Side-chain replacements in a minibinder against a bacterial nuclear transport factor 2 family protein

Target, a bacterial nuclear transport factor 2 family protein: MSIQKMKEMFREMVISKNAALIPYYYHQEFLLYTNEQVTNYDEFLRSHQKYYATDIQYNVAYDEEAWVEQGNKLAGRVFITTSTKDTPPQKIEVILIAHYREDKLYRLWELTYPDWSKLPAFKE

Starting minibinder: GLEEFLKSEKELRTDEEFKAYAREAERVYEELQAAGGSDEELDAVWEDVDYNAAIFDREKRRREREEREQ

A model of the two together, with the target as the first chain:
């Protein structure tokens, strides 16, 4: 259930670059932990409104063998490929742990390789 | 356009209706941004989304409680 809901979020929100779906998939008390930073719901929404308005394109692939799910918690290994007109495709490995509350993402811990924030496509 | 989007009544009862609304909101935002829309105009789109998402979520929770109590 949670795995399929996360895959739906990647397809409907990330690949389609639709930040208006964030309140549908994410809990208002959401916290993201990545790269020693903590990002709350409002910061998460604002950043995605910004990046989804650029020409960055996203594709997502899953390591189906890596999924673990128990109750409202899951862990997985996904690959996000980003590209722009001016940058070659960059594959990002994501190891994630997610907790759901009220059928929405409540907490997300991510490790990415490479660090997505240092990639040219995301430089400000 | 933006004025028509903001004026429309949104009765978003199903997940599919909310997702369709979300696609329309994103389309309006992108067209406005490409046309050089002001920060205030861009913010108005997101304010509409925040407002309608809160209503949708509240009403969805209310329906789920009523079903559980039946």
């Amino acid at each position: 259930m949670s795995i399929q809901k996360m895959k739906e979020m990647f397809r409907e929100m990330v690949i389609s670059k639709n930040a208006a779906l964030i309140p549908y998939y994410y809990h208002q008390e959401f916290l993201l932990y990545t790269n020693e930073q903590v990002t709350n719901y409002d910061e998460f929404l604002r950043s995605h409104q910004k990046y989804y308005a650029t020409d960055i394109q996203y594709n997502v692939a899953y390591d189906e063998e890596a999924w673990v799910e128990q109750g409202n918690k899951l862990a997985g290994r996904v690959f996000i490929t980003t590209s722009t007109k001016d940058t070659p495709p960059q594959k990002i490995e994501v190891i994630l742990i997610a907790h759901y509350r009220e059928d929405k993402l409540y907490r997300l811990w991510e490790l990415t390789y490479p660090d997505w924030s240092k990639l040219p496509a995301f430089k400000e | 356009g933006l004025e028509e989007f903001l004026k429309s009544e949104k009765e978003l009862r199903t997940d599919e209706e909310f997702k369709a609304y979300a696609r329309e909101a994103e389309r309006v935002y992108e067209e406005l941004q490409a046309a050089g829309g002001s920060d205030e105009e861009l913010d108005a789109v997101w304010e509409d989304v925040d407002y309608n998402a809160a209503i949708f979520d509240r009403e969805k929770r209310r329906r789920e409680r009523e079903e559980r109590e039946q």

All structures and binding outcomes described here were computed, not measured in experiments.

1. The first variant carried A22→G in the binder's second helix, where the alanine rested against target A20 and L21 and its backbone hydrogen-bonded to target N18. Predicted affinity was lower than for the starting design, which remained the reference, the design to beat. The variant could not be placed reliably on the target. Glycine lacks a methyl group and makes helices more flexible, so both packing and helix stability may have suffered.

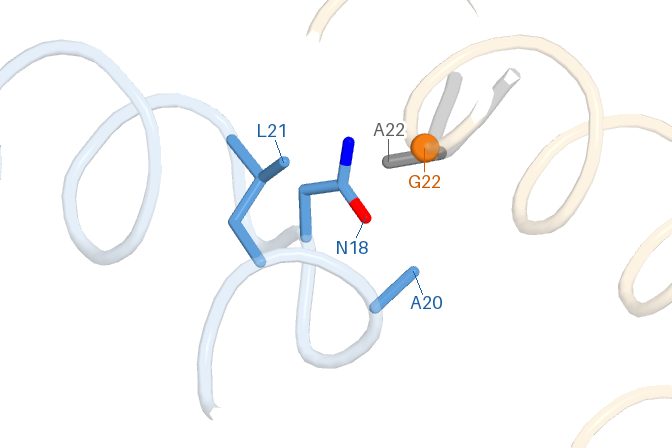
Binder A22→G, with the old side chain in gray, the new residue in orange and target N18, A20 and L21 in blue. Only one of the repeated predictions is pictured each time, with dashes for its possible hydrogen bonds; some don't hold up in repeat predictions, and the text doesn't count them.

2. In the binder's third helix, D57→G replaced an aspartate that formed a salt bridge with target K104. This was predicted to diminish binding, and the aspartate stayed. No dependable binding arrangement emerged. Loss of the charge pair was a plausible cause, although glycine could also have loosened the helix.

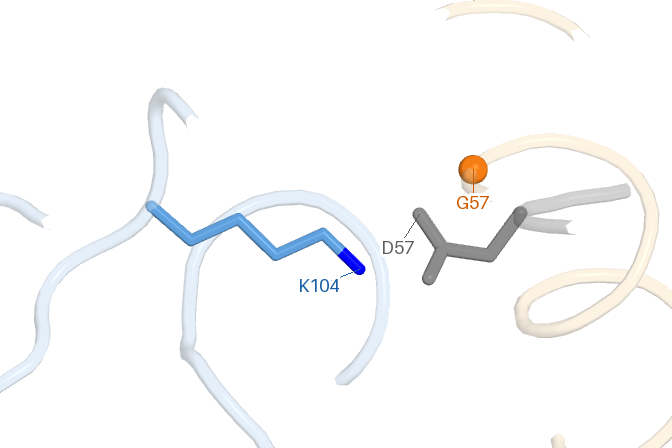
Binder D57→G, shown with target K104.

3. A22→E put a longer, negatively charged side chain in place of the binder alanine beside target N18, A20 and L21. Predicted affinity was far lower, and the replacement was dropped. The modelled complex was too uncertain to assign contacts. Glutamate probably needed more room than this site offered, and burying a charge against alanine and leucine is generally costly.

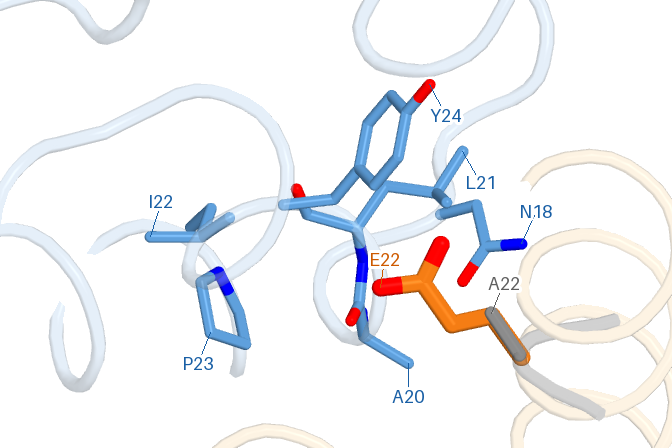
The A22→E variant laid onto the reference pose, with target N18, A20, L21, I22, P23 and Y24.

4. E30→R reversed the charge of a binder residue in the second helix that had no stable contact with the target. The replacement was predicted to boost binding, and this variant became the reference. The arginine hydrogen-bonded to the backbone of target K17 and Y52. Its long side chain can donate hydrogen bonds to carbonyl oxygens, which glutamate cannot, and this likely extended the interface.

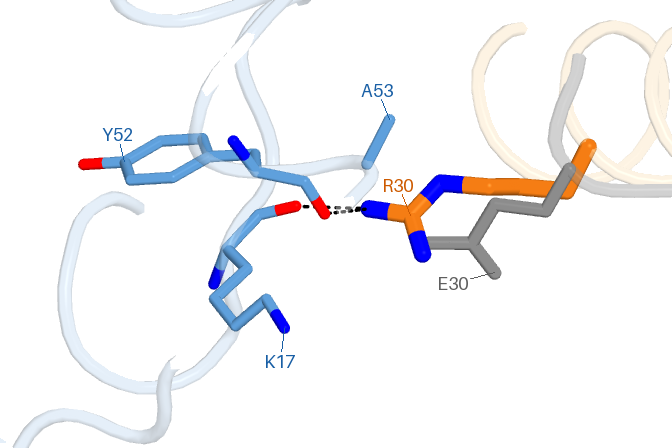
Binder E30→R, shown with target K17, Y52 and A53.

5. Y51→F removed the hydroxyl from a tyrosine in the binder's third helix that made no lasting target contact. Predicted affinity was essentially unchanged, so the reference kept tyrosine. Phenylalanine did not engage the target either, suggesting that the hydroxyl mattered little to the interface.

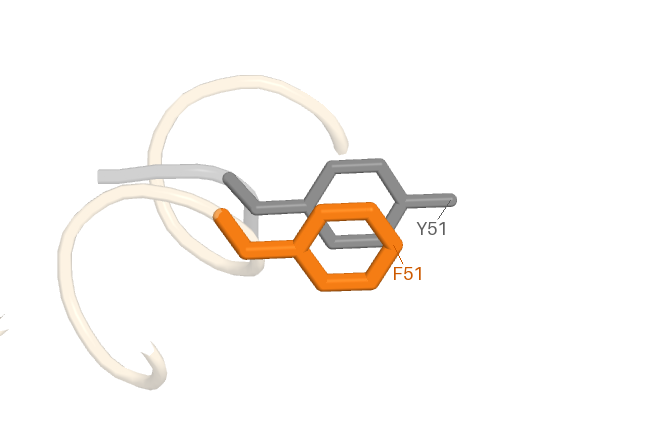
Binder Y51→F, with no target residue near enough to be drawn.

6. A22→S added a hydroxyl to the binder alanine, which in the current reference lay against target A20 and L21. Predicted affinity was higher, and S22 joined R30 in the reference. Serine preserved that packing and formed a hydrogen bond to target N18. Taken with the glycine and glutamate results, this suggested a snug site that favored a small side chain and could accommodate a polar tip.

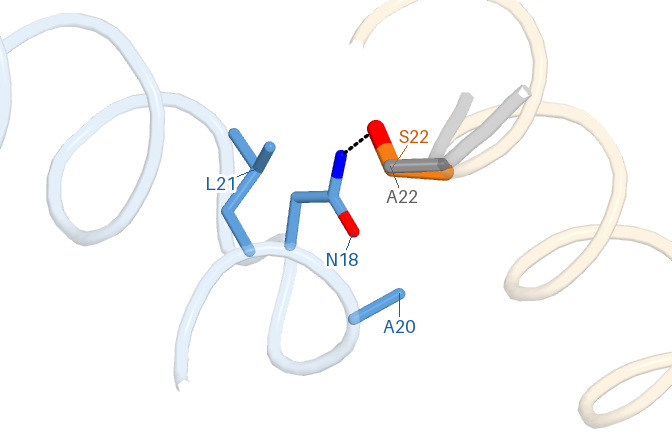
Binder A22→S beside target N18, A20 and L21.

7. K19→V replaced a lysine in the binder's second helix that formed a salt bridge with target E8 and leaned on target Y24. It was predicted to diminish binding sharply and was not kept. The variant had no trustworthy placement on the target. Short, branched and uncharged, valine probably could neither substitute for the charge pair nor lie along the tyrosine ring as lysine's long chain can.

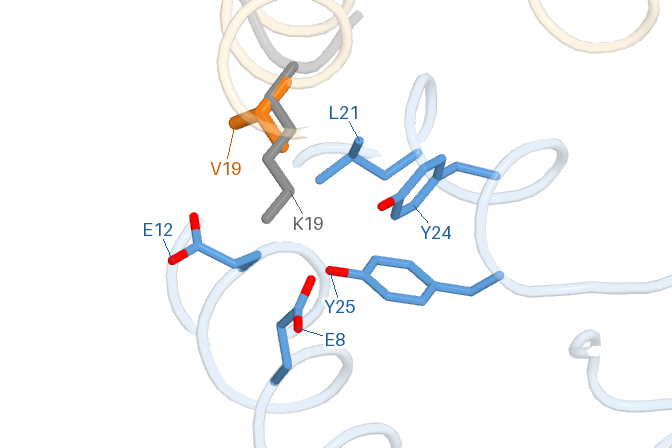
Binder K19→V, shown with target E8, E12, L21, Y24 and Y25.

8. R30→N shortened the binder arginine, which in this reference hydrogen-bonded to the backbone of target Y52. Predicted affinity was lower, so arginine was retained. Asparagine made no persistent contact with the target. Although its amide can also donate hydrogen bonds, it was probably too short to span the gap.

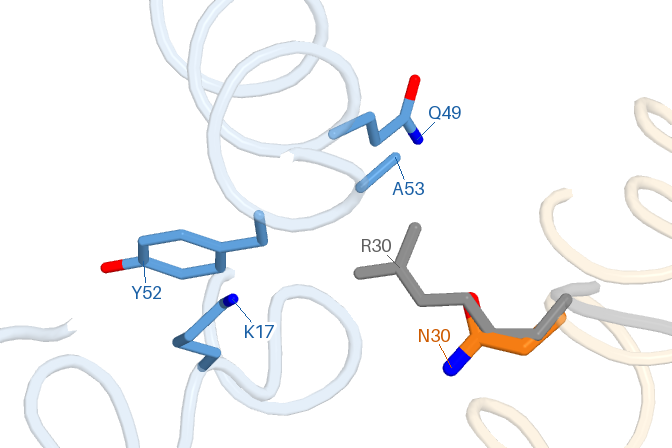
Binder R30→N, shown with target K17, Q49, Y52 and A53.

9. E26→Q exchanged an acid for an amide of similar size in the binder's second helix, where the glutamate lay against target N18. Predicted affinity was far higher, and Q26 entered the reference alongside S22 and R30. Glutamine still touched N18 and added a hydrogen bond to the backbone of target A19, while binder R30 now sat near the similarly charged target K17. The gain may have come mainly from no longer holding a negative charge against the target, partly shielded from water, with the new bond a possible extra.

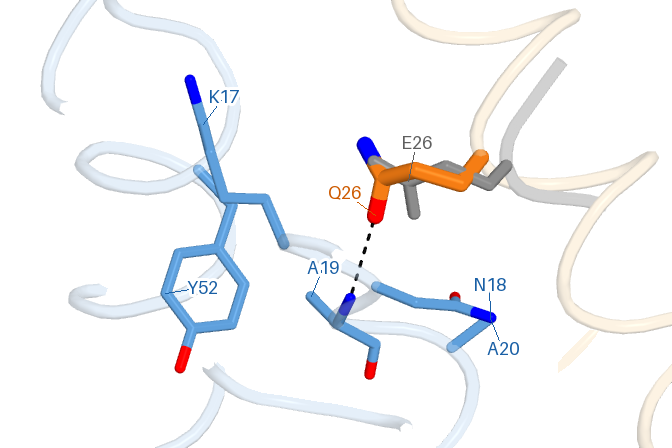
Binder E26→Q among target K17, N18, A19, A20 and Y52.

10. K19→Q placed a neutral, polar side chain where the binder lysine paired with target E8 and rested on target Y24. The variant was set aside after its predicted affinity came out far lower. Its position on the target was uncertain. Glutamine is longer than valine and better suited to a helix, yet it also fared badly, pointing to lysine's positive charge and reach as the likely requirements.

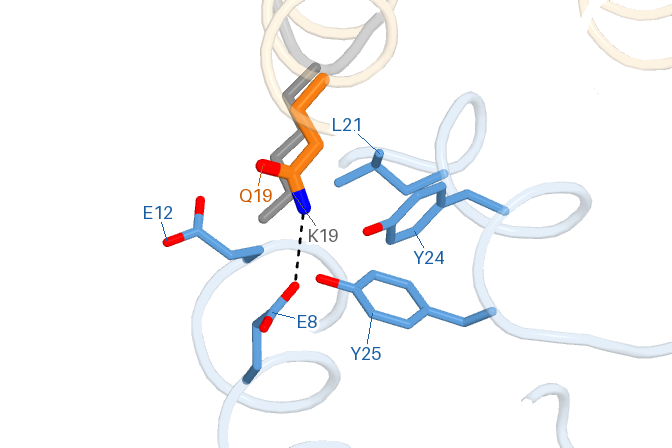
Binder K19→Q, shown with target E8, E12, L21, Y24 and Y25.

11. Q26→L substituted a hydrophobic side chain for the binder glutamine that touched target N18 and bonded to the backbone of target A19. Predicted binding stayed about the same, and the reference kept glutamine. Leucine retained the N18 contact without the hydrogen bond. Binder R30 traded its backbone bonds to target K17 and Y52 for one to target S16 and moved clear of K17's charge, while binder Q33 bonded to the backbone of target A53. These adjustments may have compensated, but the result also suggested that a neutral residue at position 26 mattered more than its hydrogen bond.

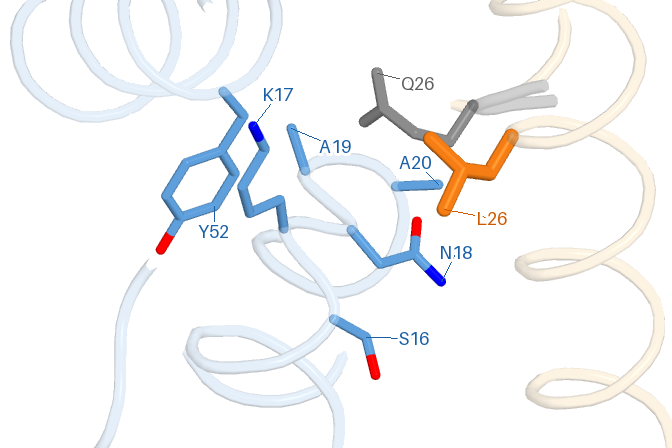
Binder Q26→L among target S16, K17, N18, A19, A20 and Y52.

12. Farther along the binder's second helix, Q33→M replaced a glutamine that only grazed target A53. Predicted affinity hardly moved, and the replacement was not adopted. Methionine made the same glancing contact, so another long, flexible side chain seemed to offer little at this edge of the interface.

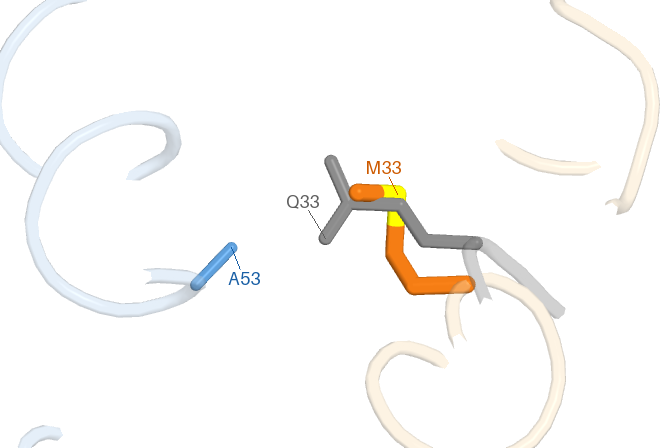
Binder Q33→M, shown with target A53.

13. D15→H changed an aspartate in the binder's second helix that both hydrogen-bonded to target Y24 and packed against it. This was predicted to diminish binding greatly, leaving the reference as it was. Histidine kept both interactions, so the contacts did not explain the loss. Aspartate's charge or compact shape may have mattered in some less visible way.

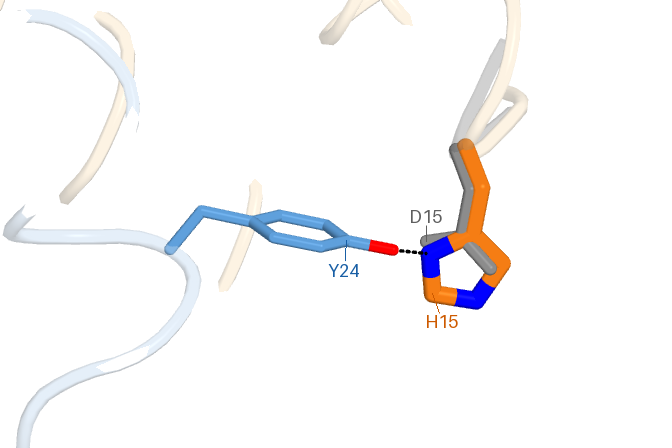
Binder D15→H beside target Y24.

14. R23→L replaced an arginine in the binder's second helix that just brushed target N18. Predicted affinity was far lower, and arginine stayed. Leucine touched N18 just as lightly, but the binder shifted on the target: its Q26 lost the bond to the backbone of target A19, and its R30 lost the bond to the backbone of target Y52. The arginine may therefore have helped set the binder's orientation despite making little direct contact.

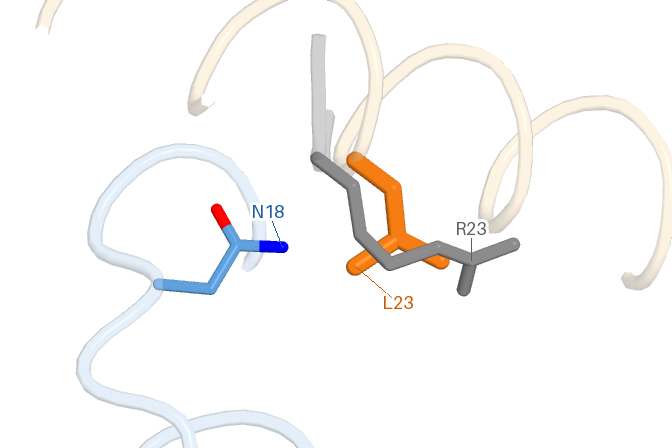
Binder R23→L, shown with target N18.

15. Q33→V introduced a short, branched side chain where the binder glutamine skimmed target A53. The replacement was predicted to boost binding and was carried into the reference. Valine itself still made only marginal contact, but binder Y29 now settled against target A53, and binder Q26 against target K17. Since methionine had made no clear difference, the benefit probably arose from valine's compact shape letting nearby residues fit more closely, rather than from hydrophobicity alone.

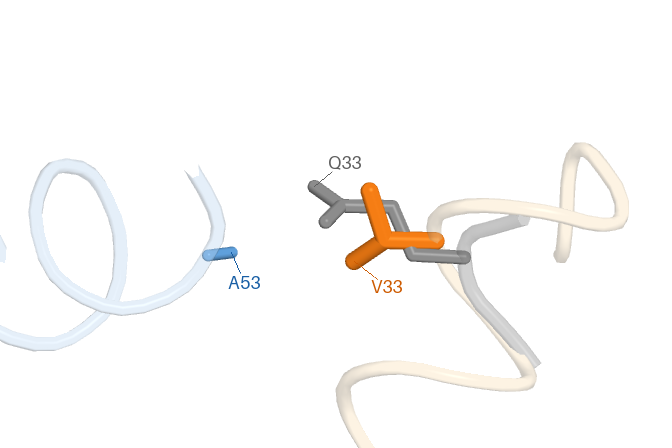
Binder Q33→V, shown with target A53.

16. Y29→T removed the aromatic ring from a residue in the binder's second helix that rested on target A53. Predicted affinity was lower, so tyrosine was kept. Threonine lost that packing and made only faint contact with target Q49. It was likely too small to cover the same surface.

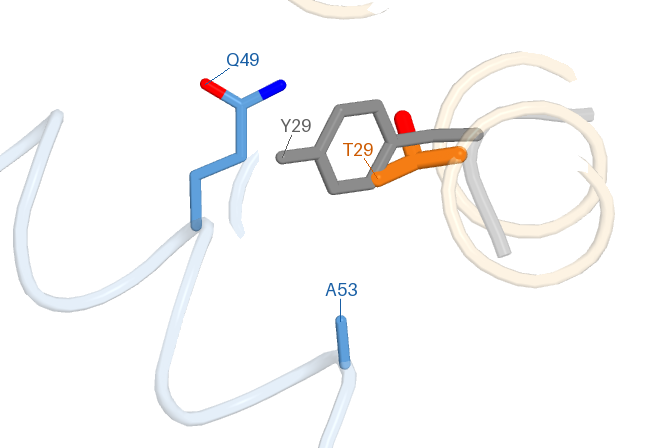
Binder Y29→T, shown with target Q49 and A53.

The best design overall was variant 15, which carried A22→S + E26→Q + E30→R + Q33→V. Its predicted affinity was far higher than that of the starting design, and its interface was modelled with confidence.

Final minibinder: GLEEFLKSEKELRTDEEFKAYSREAQRVYRELVAAGGSDEELDAVWEDVDYNAAIFDREKRRREREEREQ

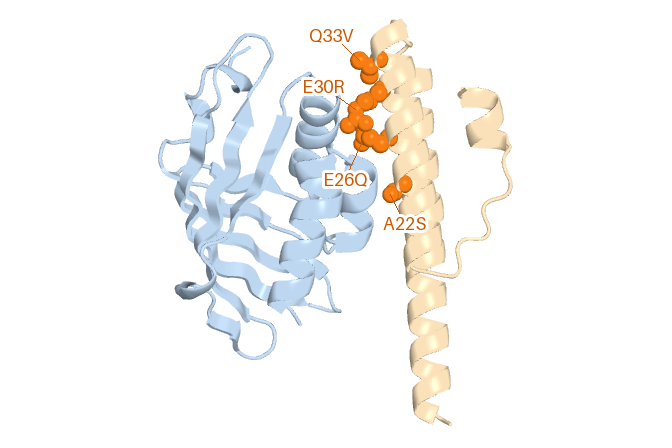
The whole final complex, with the target in pale blue, the binder in pale orange and the side chains that differ from the start as orange spheres.

For this target, the predictions favor a binder whose second and third helices cover the stretch from target K17 to Y24. In the final model, binder D15, F18, K19 and F56 gathered around target Y24, with F18 also touching target L21. Binder W46 lay against target A19, A20 and Q49, binder V49 against target A20, and binder A53 against target P23. The hydrophobic binder residues among these were never varied, so their best side chains remain unknown. Charge pairing appears to support this patch, with lysine favored at binder position 19 for target E8 and aspartate at 57 for target K104.

Along the binder's second helix, the predictions favor aspartate at 15, a small hydrogen-bonding serine at 22, and an uncharged glutamine or leucine at 26. They also prefer a large tyrosine at 29, an arginine long enough to reach the target backbone at 30, a compact valine at 33, and arginine at 23, whose role seems indirect. They argue against glycine at 22 or 57, glutamate at 22 or 26, neutral residues at 19, short side chains at 29 or 30, histidine at 15 and leucine at 23.